A Nanobody Against a Blue Copper Protein: Substitutions at the Interface

A single aspartate is the only acidic side chain in a patch of target surface made mostly of small, polar and greasy residues. The target is a blue (type 1) copper domain-containing protein from Nitrososphaerota; proteins of this family typically carry electrons by means of a bound copper ion. The binder is a nanobody, numbered sequentially along the chain shown.

Target sequence: MEEAPMEEAPMEEAPMEPETVEVSIPKGTSTPGCEANEKCFIPSTVTTSVGSTVIWTNDDSAAHTVTSGTAVNGPDGVFDSSILMSGKTFEHTFDEAGSYDYFCVVHPWMTGKVIVV

Starting binder sequence: QVQLVESGGGLVQPGGSLRLSCAASGFTVSDYDMGWFRQDPGKEREFVAALLPIGGYTAYADSVKGRFTISRDNAKNTLYLQMNNPKPEDTAVYYCARIENVDFLGDPDEYNYWGQGTQVTVSS

In silico complex, binder last:
Amino acid sequence: MEEAPMEEAPMEEAPMEPETVEVSIPKGTSTPGCEANEKCFIPSTVTTSVGSTVIWTNDDSAAHTVTSGTAVNGPDGVFDSSILMSGKTFEHTFDEAGSYDYFCVVHPWMTGKVIVV
Amino acid sequence: QVQLVESGGGLVQPGGSLRLSCAASGFTVSDYDMGWFRQDPGKEREFVAALLPIGGYTAYADSVKGRFTISRDNAKNTLYLQMNNPKPEDTAVYYCARIENVDFLGDPDEYNYWGQGTQVTVSS
Repeated sequence: MEEAPMEEAPMEEAPMEPETVEVSIPKGTSTPGCEANEKCFIPSTVTTSVGSTVIWTNDDSAAHTVTSGTAVNGPDGVFDSSILMSGKTFEHTFDEAGSYDYFCVVHPWMTGKVIVV
Repeated sequence: QVQLVESGGGLVQPGGSLRLSCAASGFTVSDYDMGWFRQDPGKEREFVAALLPIGGYTAYADSVKGRFTISRDNAKNTLYLQMNNPKPEDTAVYYCARIENVDFLGDPDEYNYWGQGTQVTVSS
């Protein structure tokens, strides 16, 4: 009798609906310090579903980038806002599951991550 | 001594194209953030485009994005602005400048080195 014994399966994992998630680059991030508390991008880590779109807004007065990759290894080519001026937005739709590190090329201490499940 | 000399301005028809050049001396263009500004008659200078040394990162004013392209030729130590599909509102004196602080790309008061300007007139 195969009465679906998967009730304790992780129902809390929001598995399916594509969503739109907003990330802020807050004021003051062009000066080192925000990385100590992972507040250079807020939220610093986004977990979302395949098909979702993340929208970054530069709420700082300085220019920044949202560039996939790491400061150590450089851009990896998955997404790149180029220079994102104050008040501007950049968005990317994640069509594949995975873990996507990103950083600001101008201010390499600024890092974030998108986890797509 | 740092010098920037713009050229290539002139009269252009709407929908045509024009390429501006900025010859630099006294420094290596590829080592600095570089930009273009323009000044309408009777107005303050406004940001047009910027190009960073690393990775070819660029910024464009919304009014020119998709139509203008900033680039450089390192062998000639020259910055370019390719103006495609110009409109009458693009009529201005165009200046190239060396960006001293990338954090404030759009603020002409943060720039110490400017060219003399080149006039672009888009016929209406």

That aspartate is the target's Asp80. Around it lie the target's Thr65, Ser82, Ile83, Met85, Val105 and Val106, with Ala62, Ala63 and His107 close by. In the starting model, the binder's Tyr57, in CDR2, packs across Thr65, Asp80, Ser82, Ile83 and Val105 and hydrogen-bonds to Asp80. Asp103, in CDR3, packs on Ala62 and hydrogen-bonds to His107. Binder residues Phe47, Leu52, Ala59 and Leu105 cover Ile83 and Met85, and Val102 covers Val106.

Structures and rankings alike are computed estimates of interface quality; no experiment stands behind them. Each mutant below is compared with the parent sequence, the best design so far.

1. The first mutant carries Tyr57→Arg + Val102→Tyr. The modelled interface deteriorates greatly, and the parent sequence stays. Tyr57 is the CDR2 residue on Asp80, while Val102, in CDR3, packs on the target's Val106. The mutant's complex is not placed with confidence, so its new contacts cannot be read. Arginine's positive charge could suit Asp80, but it lacks the aromatic ring that covers the neighboring residues, a possible reason for the loss.

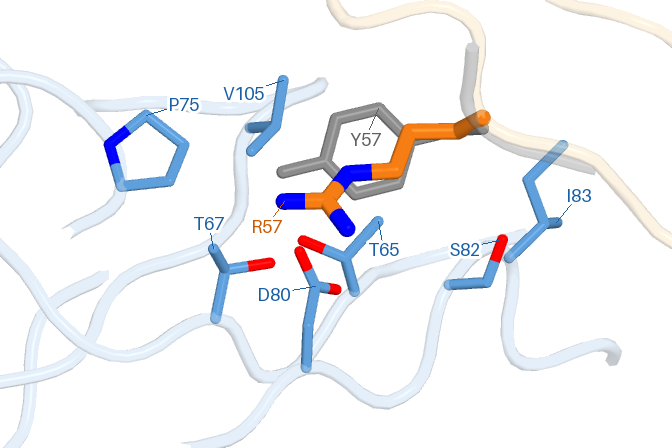
Tyr57→Arg laid onto the earlier pose, with the old side chain gray, the new one orange and target residues, including Thr65, Asp80 and Ile83, blue. Each close-up shows one of several predicted models, with close polar atoms joined by dashes; some don't hold up in repeat predictions, and the text doesn't count them.

2. Next comes Tyr57→Asn + Gly106→Met. It is predicted to bind far more weakly, so the parent sequence is unchanged. Asparagine is polar but much smaller than tyrosine, and probably cannot cover the same span from Thr65 to Val105. Gly106, in CDR3, only grazes the target's Met85 beforehand. With no reliable pose for the mutant, the share of blame due to methionine there stays open.

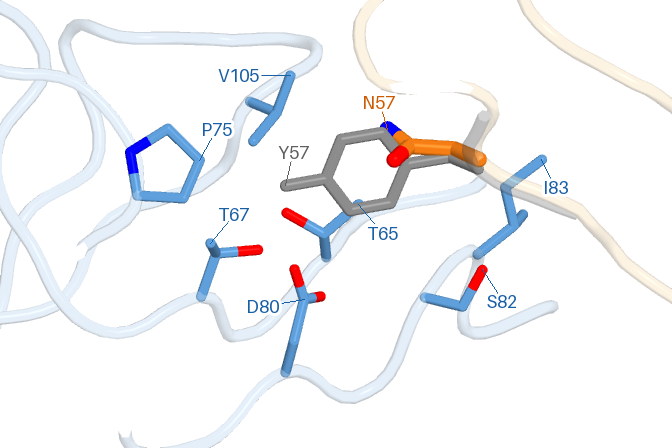
Tyr57→Asn laid onto the earlier pose, near the target's Thr65, Asp80, Ser82 and Val105.

3. This mutant pairs Tyr57→Val with Asp103→His. It is computed to be strongly unfavorable, and the parent sequence is kept. Valine has neither a ring nor a polar group to offer Asp80. At the other site, Asp103 gives up a negatively charged side chain that hydrogen-bonds to the target's His107. Either change could plausibly hurt, but the pair does not separate them, and the modelled pose is too uncertain to help.

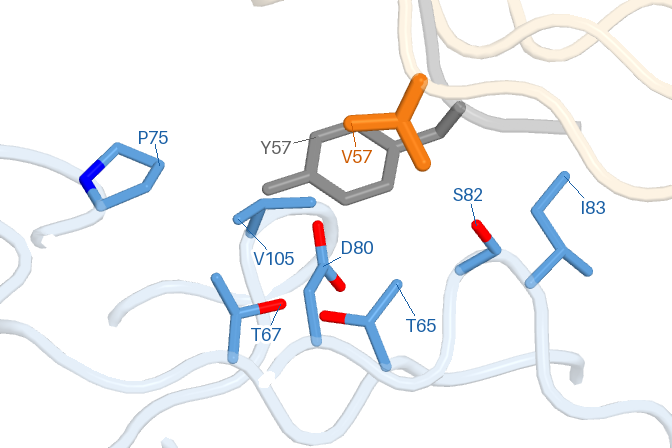
Tyr57→Val, with the target's Thr65, Asp80, Ile83 and Val105 among the residues drawn.

4. The substitutions Leu52→Met + Ala59→Ile both fall in CDR2. The mutant is inferior by the score, by a plain margin, and is set aside. In the parent sequence Leu52 packs on the target's Ile83, and Ala59 packs on Ile83 and Met85. Both replacements are also hydrophobic, so greasiness alone does not secure a good result; the added bulk at position 59 may be poorly accommodated. No dependable pose is available to test that.

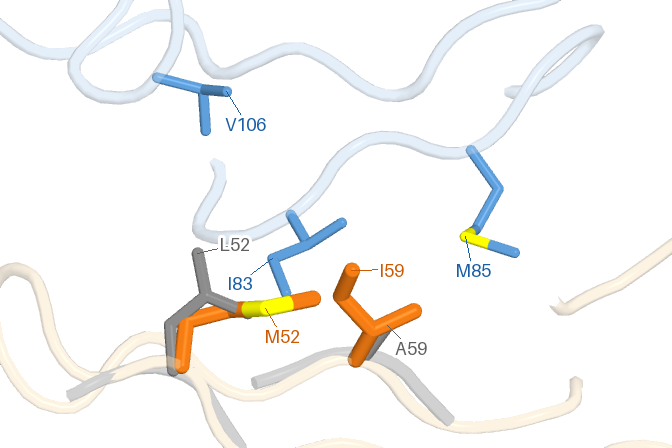
Leu52→Met and Ala59→Ile laid onto the earlier pose, near the target's Ile83, Met85 and Val106.

5. Here Tyr57→Val returns, now with Asp103→Asn. The modelled interaction becomes much weaker, and the parent sequence remains. Asparagine is close to aspartate in size but carries no charge, which may suit His107 less well. Valine at 57 again removes the ring and hydroxyl facing Asp80, so the loss cannot be assigned to one position. The complex again lacks a trustworthy pose.

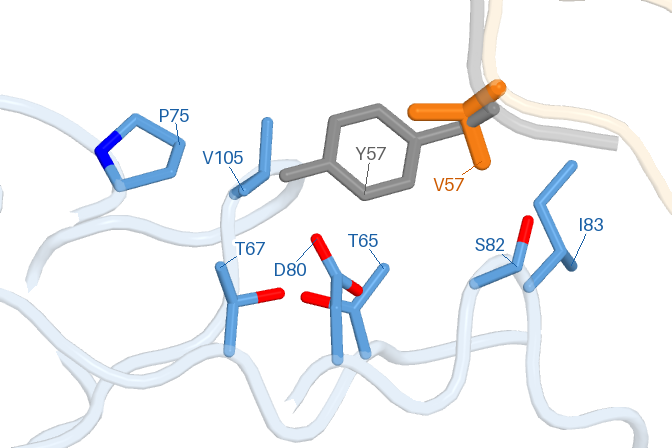
Tyr57→Val laid onto the earlier pose, near the target's Thr67, Asp80, Ser82 and Val105.

6. A single substitution follows, Gly55→Leu, in CDR2. The modelled interface improves by a plain margin, and Leu55 is carried forward in the new parent sequence. Gly55 has no steady contact with the target; Leu55 lightly touches Ile83, Val105 and Val106, a hydrophobic match that may explain the gain. The binder's Phe104 also comes to pack on Ala62. In exchange, Thr58 loses its backbone pairing with Ile83, Ala59 its packing on Met85, and Leu105 its packing on Ile83.

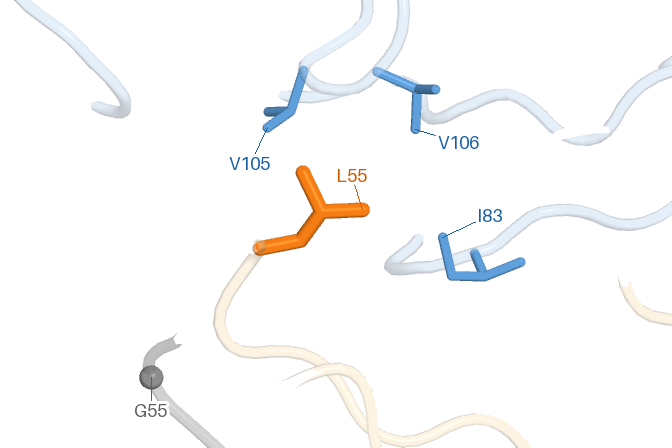
Gly55→Leu, with the old binder laid onto the new pose, near the target's Ile83, Val105 and Val106.

7. Two neighbors in CDR3 change together: Phe104→Leu + Leu105→Met. The mutant is predicted to bind far more weakly, leaving the parent sequence in place. Phe104 packs on the target's Ser61 and Ala62, whereas Leu104 only skims Ser61, perhaps because it is smaller and has no ring. Met105 actually packs on Ile83 and Met85 more firmly than Leu105 does. Elsewhere, the binder's Asp62 loses its salt bridge with the target's Lys88.

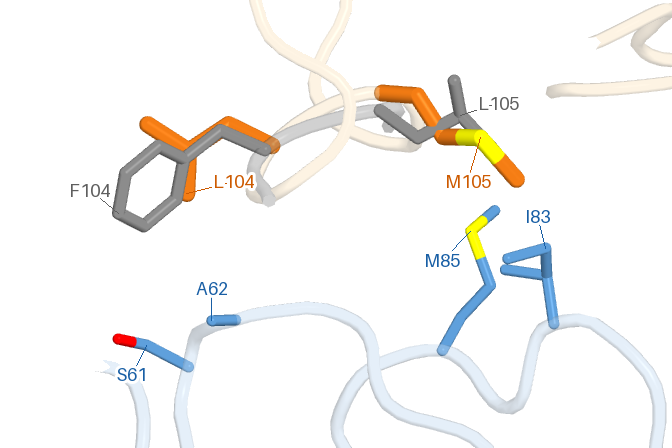
Phe104→Leu and Leu105→Met, near the target's Ser61, Ala62, Ile83 and Met85.

8. Tyr111→Phe, alone, removes one hydroxyl in CDR3. The modelled interface deteriorates plainly, and the parent sequence holds. Neither tyrosine nor phenylalanine steadily touches the target here, so any effect must be indirect. Leu55 gains packing on Val106, but Thr58 loses its backbone hydrogen bond to Ser82, and Phe104 loses its packing on Ser61 and Ala62. Those losses fit the poorer ranking.

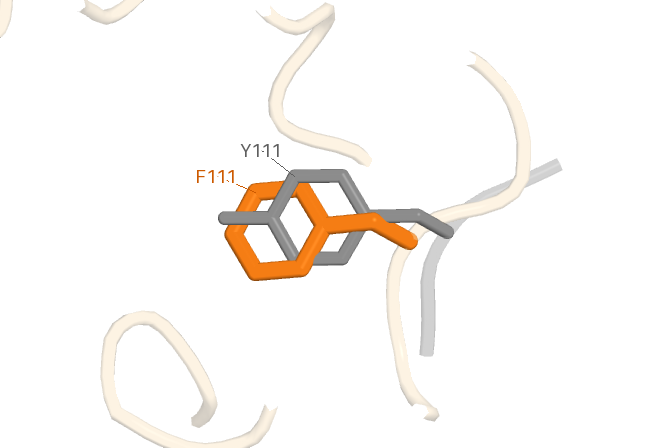
Tyr111→Phe, with no target residue close enough to be drawn.

9. The next mutant has Phe104→Pro + Asp107→Asn, both in CDR3. It is far inferior by the score and is not carried forward. Proline cannot supply the aromatic surface that Phe104 lays on Ser61 and Ala62, a likely handicap. Asp107 has no steady target contact in the parent sequence, so the contacts give no account of its part, and the mutant's own pose is unreliable.

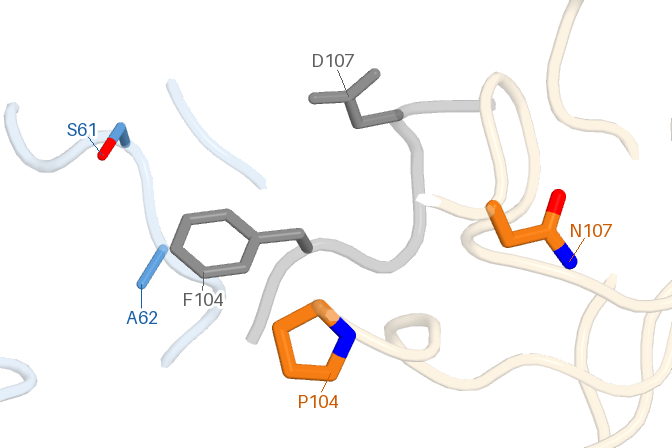
Phe104→Pro and Asp107→Asn laid onto the earlier pose, near the target's Ser61 and Ala62.

10. Leu52→Val + Tyr57→Asp alters two CDR2 positions. The result is computed to be heavily unfavorable, and the parent sequence stands. By now Tyr57 hydrogen-bonds to the target's Thr67 as well as Asp80. An aspartate at 57 would bring a second negative charge toward Asp80, where repulsion is expected. Valine is also shorter than the leucine that packs on Ile83, so the pair leaves the two effects mixed.

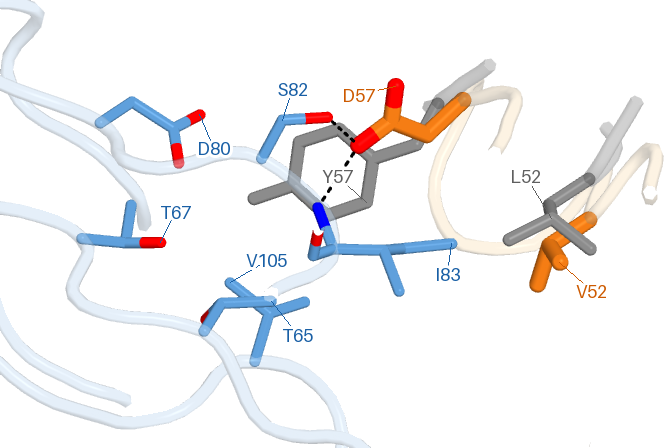
Leu52→Val and Tyr57→Asp, near the target's Thr65, Asp80, Ile83 and Val105.

11. Asp103→Val is tested by itself. The modelled interaction weakens greatly, and the parent sequence is retained. With nothing else changed, the loss belongs to this position. Asp103 packs on Ala62, pairs with Ala63 through the backbone and hydrogen-bonds to His107. Valine's side chain is nonpolar and cannot make that last bond, the simplest reading of the result.

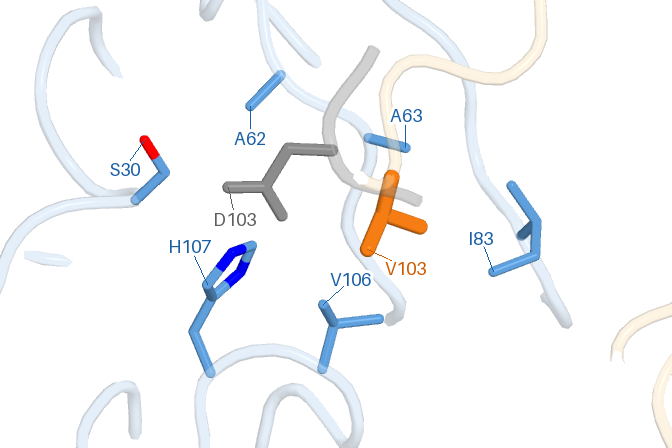
Asp103→Val laid onto the earlier pose, near the target's Ala62, Ala63, Val106 and His107.

12. In this mutant Tyr57→Thr joins Phe104→Gln. It is predicted to bind much more weakly, and the parent sequence persists. Threonine keeps a hydroxyl but not the ring, and glutamine puts a polar chain where Phe104 packs on Ser61 and Ala62. Both positions thus lose aromatic surface, which may be what costs the mutant, though the two cannot be told apart.

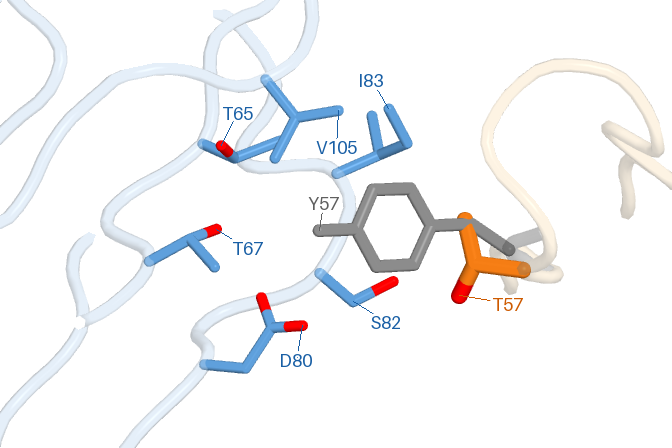
Tyr57→Thr laid onto the earlier pose, near the target's Thr65, Thr67, Asp80 and Ile83.

13. Phe104→Val + Leu105→Ile makes two hydrophobic exchanges in CDR3. By the score the mutant is level with the parent sequence, which is kept. Val104 loses steady contact with the target, but Ile105 packs on Met85, Leu55 packs on Val106, and Tyr60 gains a backbone hydrogen bond to Ser82. Against this, Leu52 leaves Ile83, Tyr57 loses its bond to Thr67, and Thr58 its backbone bond to Ser82. Gains and losses seem roughly to cancel.

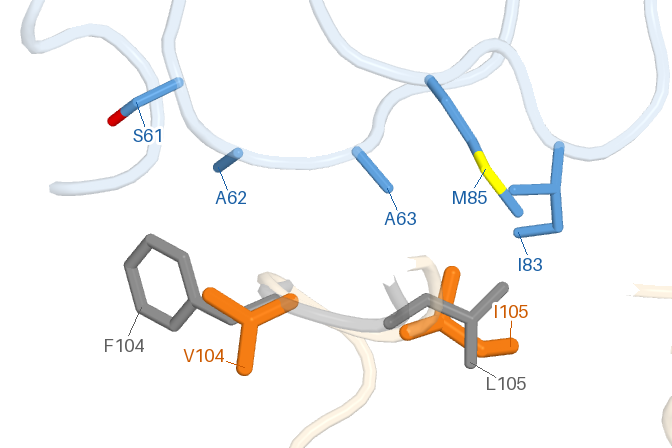
Phe104→Val and Leu105→Ile, near the target's Ser61, Ala62, Ile83 and Met85.

14. Leu52→Tyr + Tyr57→Phe changes the aromatic content of CDR2. The modelled interface deteriorates severely, and the parent sequence remains. Phe57 keeps the ring but has no hydroxyl with which to hydrogen-bond to Thr67 or Asp80. Tyr52 is also much larger than the leucine on Ile83. Either could contribute, and no confident pose decides between them.

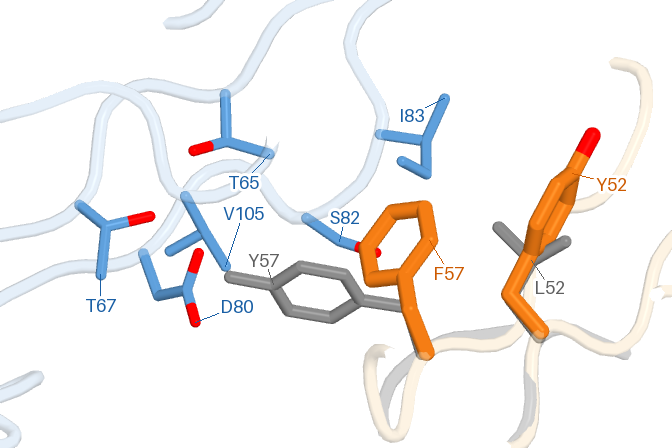
Leu52→Tyr and Tyr57→Phe laid onto the earlier pose, near the target's Thr67, Asp80, Ser82 and Ile83.

15. Pro53→Ser + Gly56→Asp places two polar residues in CDR2. The mutant is plainly superior by the score, and both substitutions join Leu55 in the new parent sequence. None of the four side chains, old or new, steadily touches the target. Tyr60 gains a backbone hydrogen bond to Ser82 and Leu105 packs on Ile83, yet Leu52 loses Ile83, and Tyr57 loses its bond to Thr67 and its packing on Ser82. These mixed contacts do not really explain the improvement.

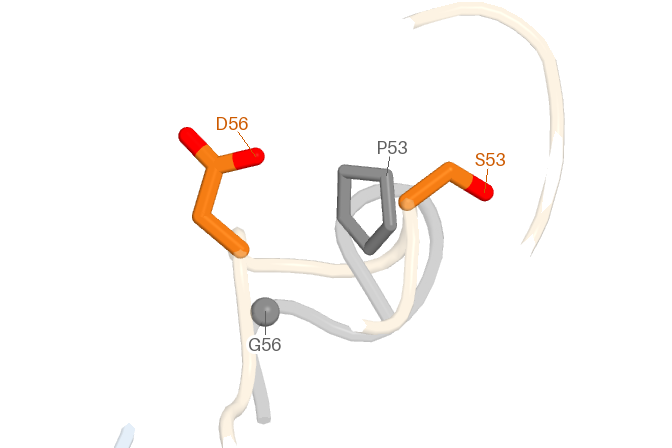
Pro53→Ser and Gly56→Asp, with the old binder laid onto the new pose and no target residue close enough to be drawn.

16. Ala59→Gly + Tyr111→Phe combines a CDR2 change with a CDR3 change already seen alone. The modelled interface improves plainly, and both substitutions are carried forward. Ala59 packs on Ile83; Gly59 only brushes Ser82 and Ile83. Phe47 now packs on Ile83 and Lys65 on Ser82, perhaps because the smaller glycine leaves them room. Asp103 loses its backbone pairing with Ala63. Phe111 still has no steady target contact, so its share is unclear.

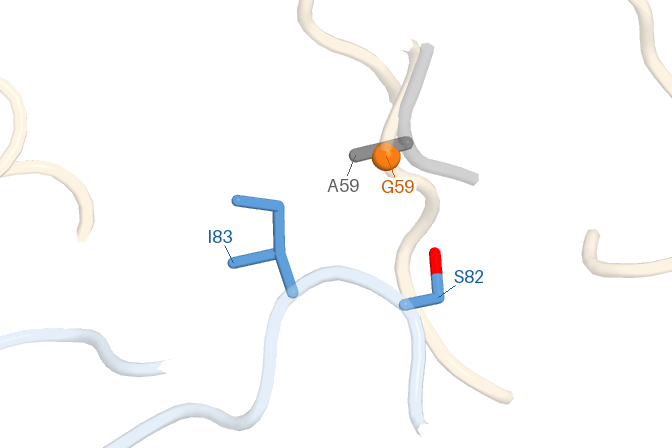
Ala59→Gly, near the target's Ser82 and Ile83.

This last mutant is the overall best. It carries Pro53→Ser, Gly55→Leu, Gly56→Asp, Ala59→Gly and Tyr111→Phe, and ranks far above the starting design by computation.

Final binder sequence: QVQLVESGGGLVQPGGSLRLSCAASGFTVSDYDMGWFRQDPGKEREFVAALLSILDYTGYADSVKGRFTISRDNAKNTLYLQMNNPKPEDTAVYYCARIENVDFLGDPDEFNYWGQGTQVTVSS

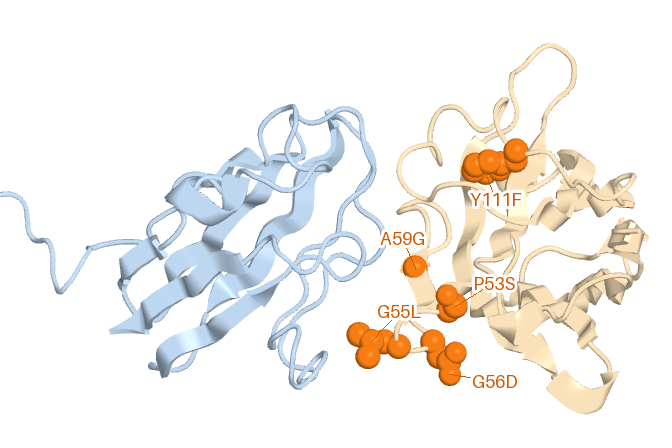
The whole final complex, with the target pale blue, the binder pale orange and the side chains that differ from the start shown as orange spheres.

What does this target want from a binder? The predictions favor tyrosine at 57, where a ring can pack on Thr65, Asp80 and Val105 while the side chain hydrogen-bonds to Asp80. Arginine, asparagine, valine, aspartate, threonine and phenylalanine all appear in much poorer mutants, though always beside a second substitution. Aspartate at 103 has firmer support: valine alone brings a large loss, and the side chain reaches His107.

Hydrophobic side chains suit the patch formed by Ile83, Met85 and Val106. Phe47, Val102 and Leu105 fill that role in the final model, and leucine at 55 helps on its own. Isoleucine at 105 is tolerated alongside Val104. At 104, leucine, proline and glutamine occur only in much poorer pairs, so phenylalanine is the cautious choice.

Position 59 seems to favor a small residue: glycine appears in an improved pair, isoleucine in a poorer one. Leucine at 52 is best left alone, since methionine, valine and tyrosine all sit in losing pairs. Serine at 53 and aspartate at 56 are favored together, for reasons the contacts do not show. Phenylalanine at 111 is unfavorable alone but acceptable in the final combination, so its value may depend on its surroundings. Above all, the predictions advise against giving up the polar contacts to Asp80 and His107, or adding bulk at 59.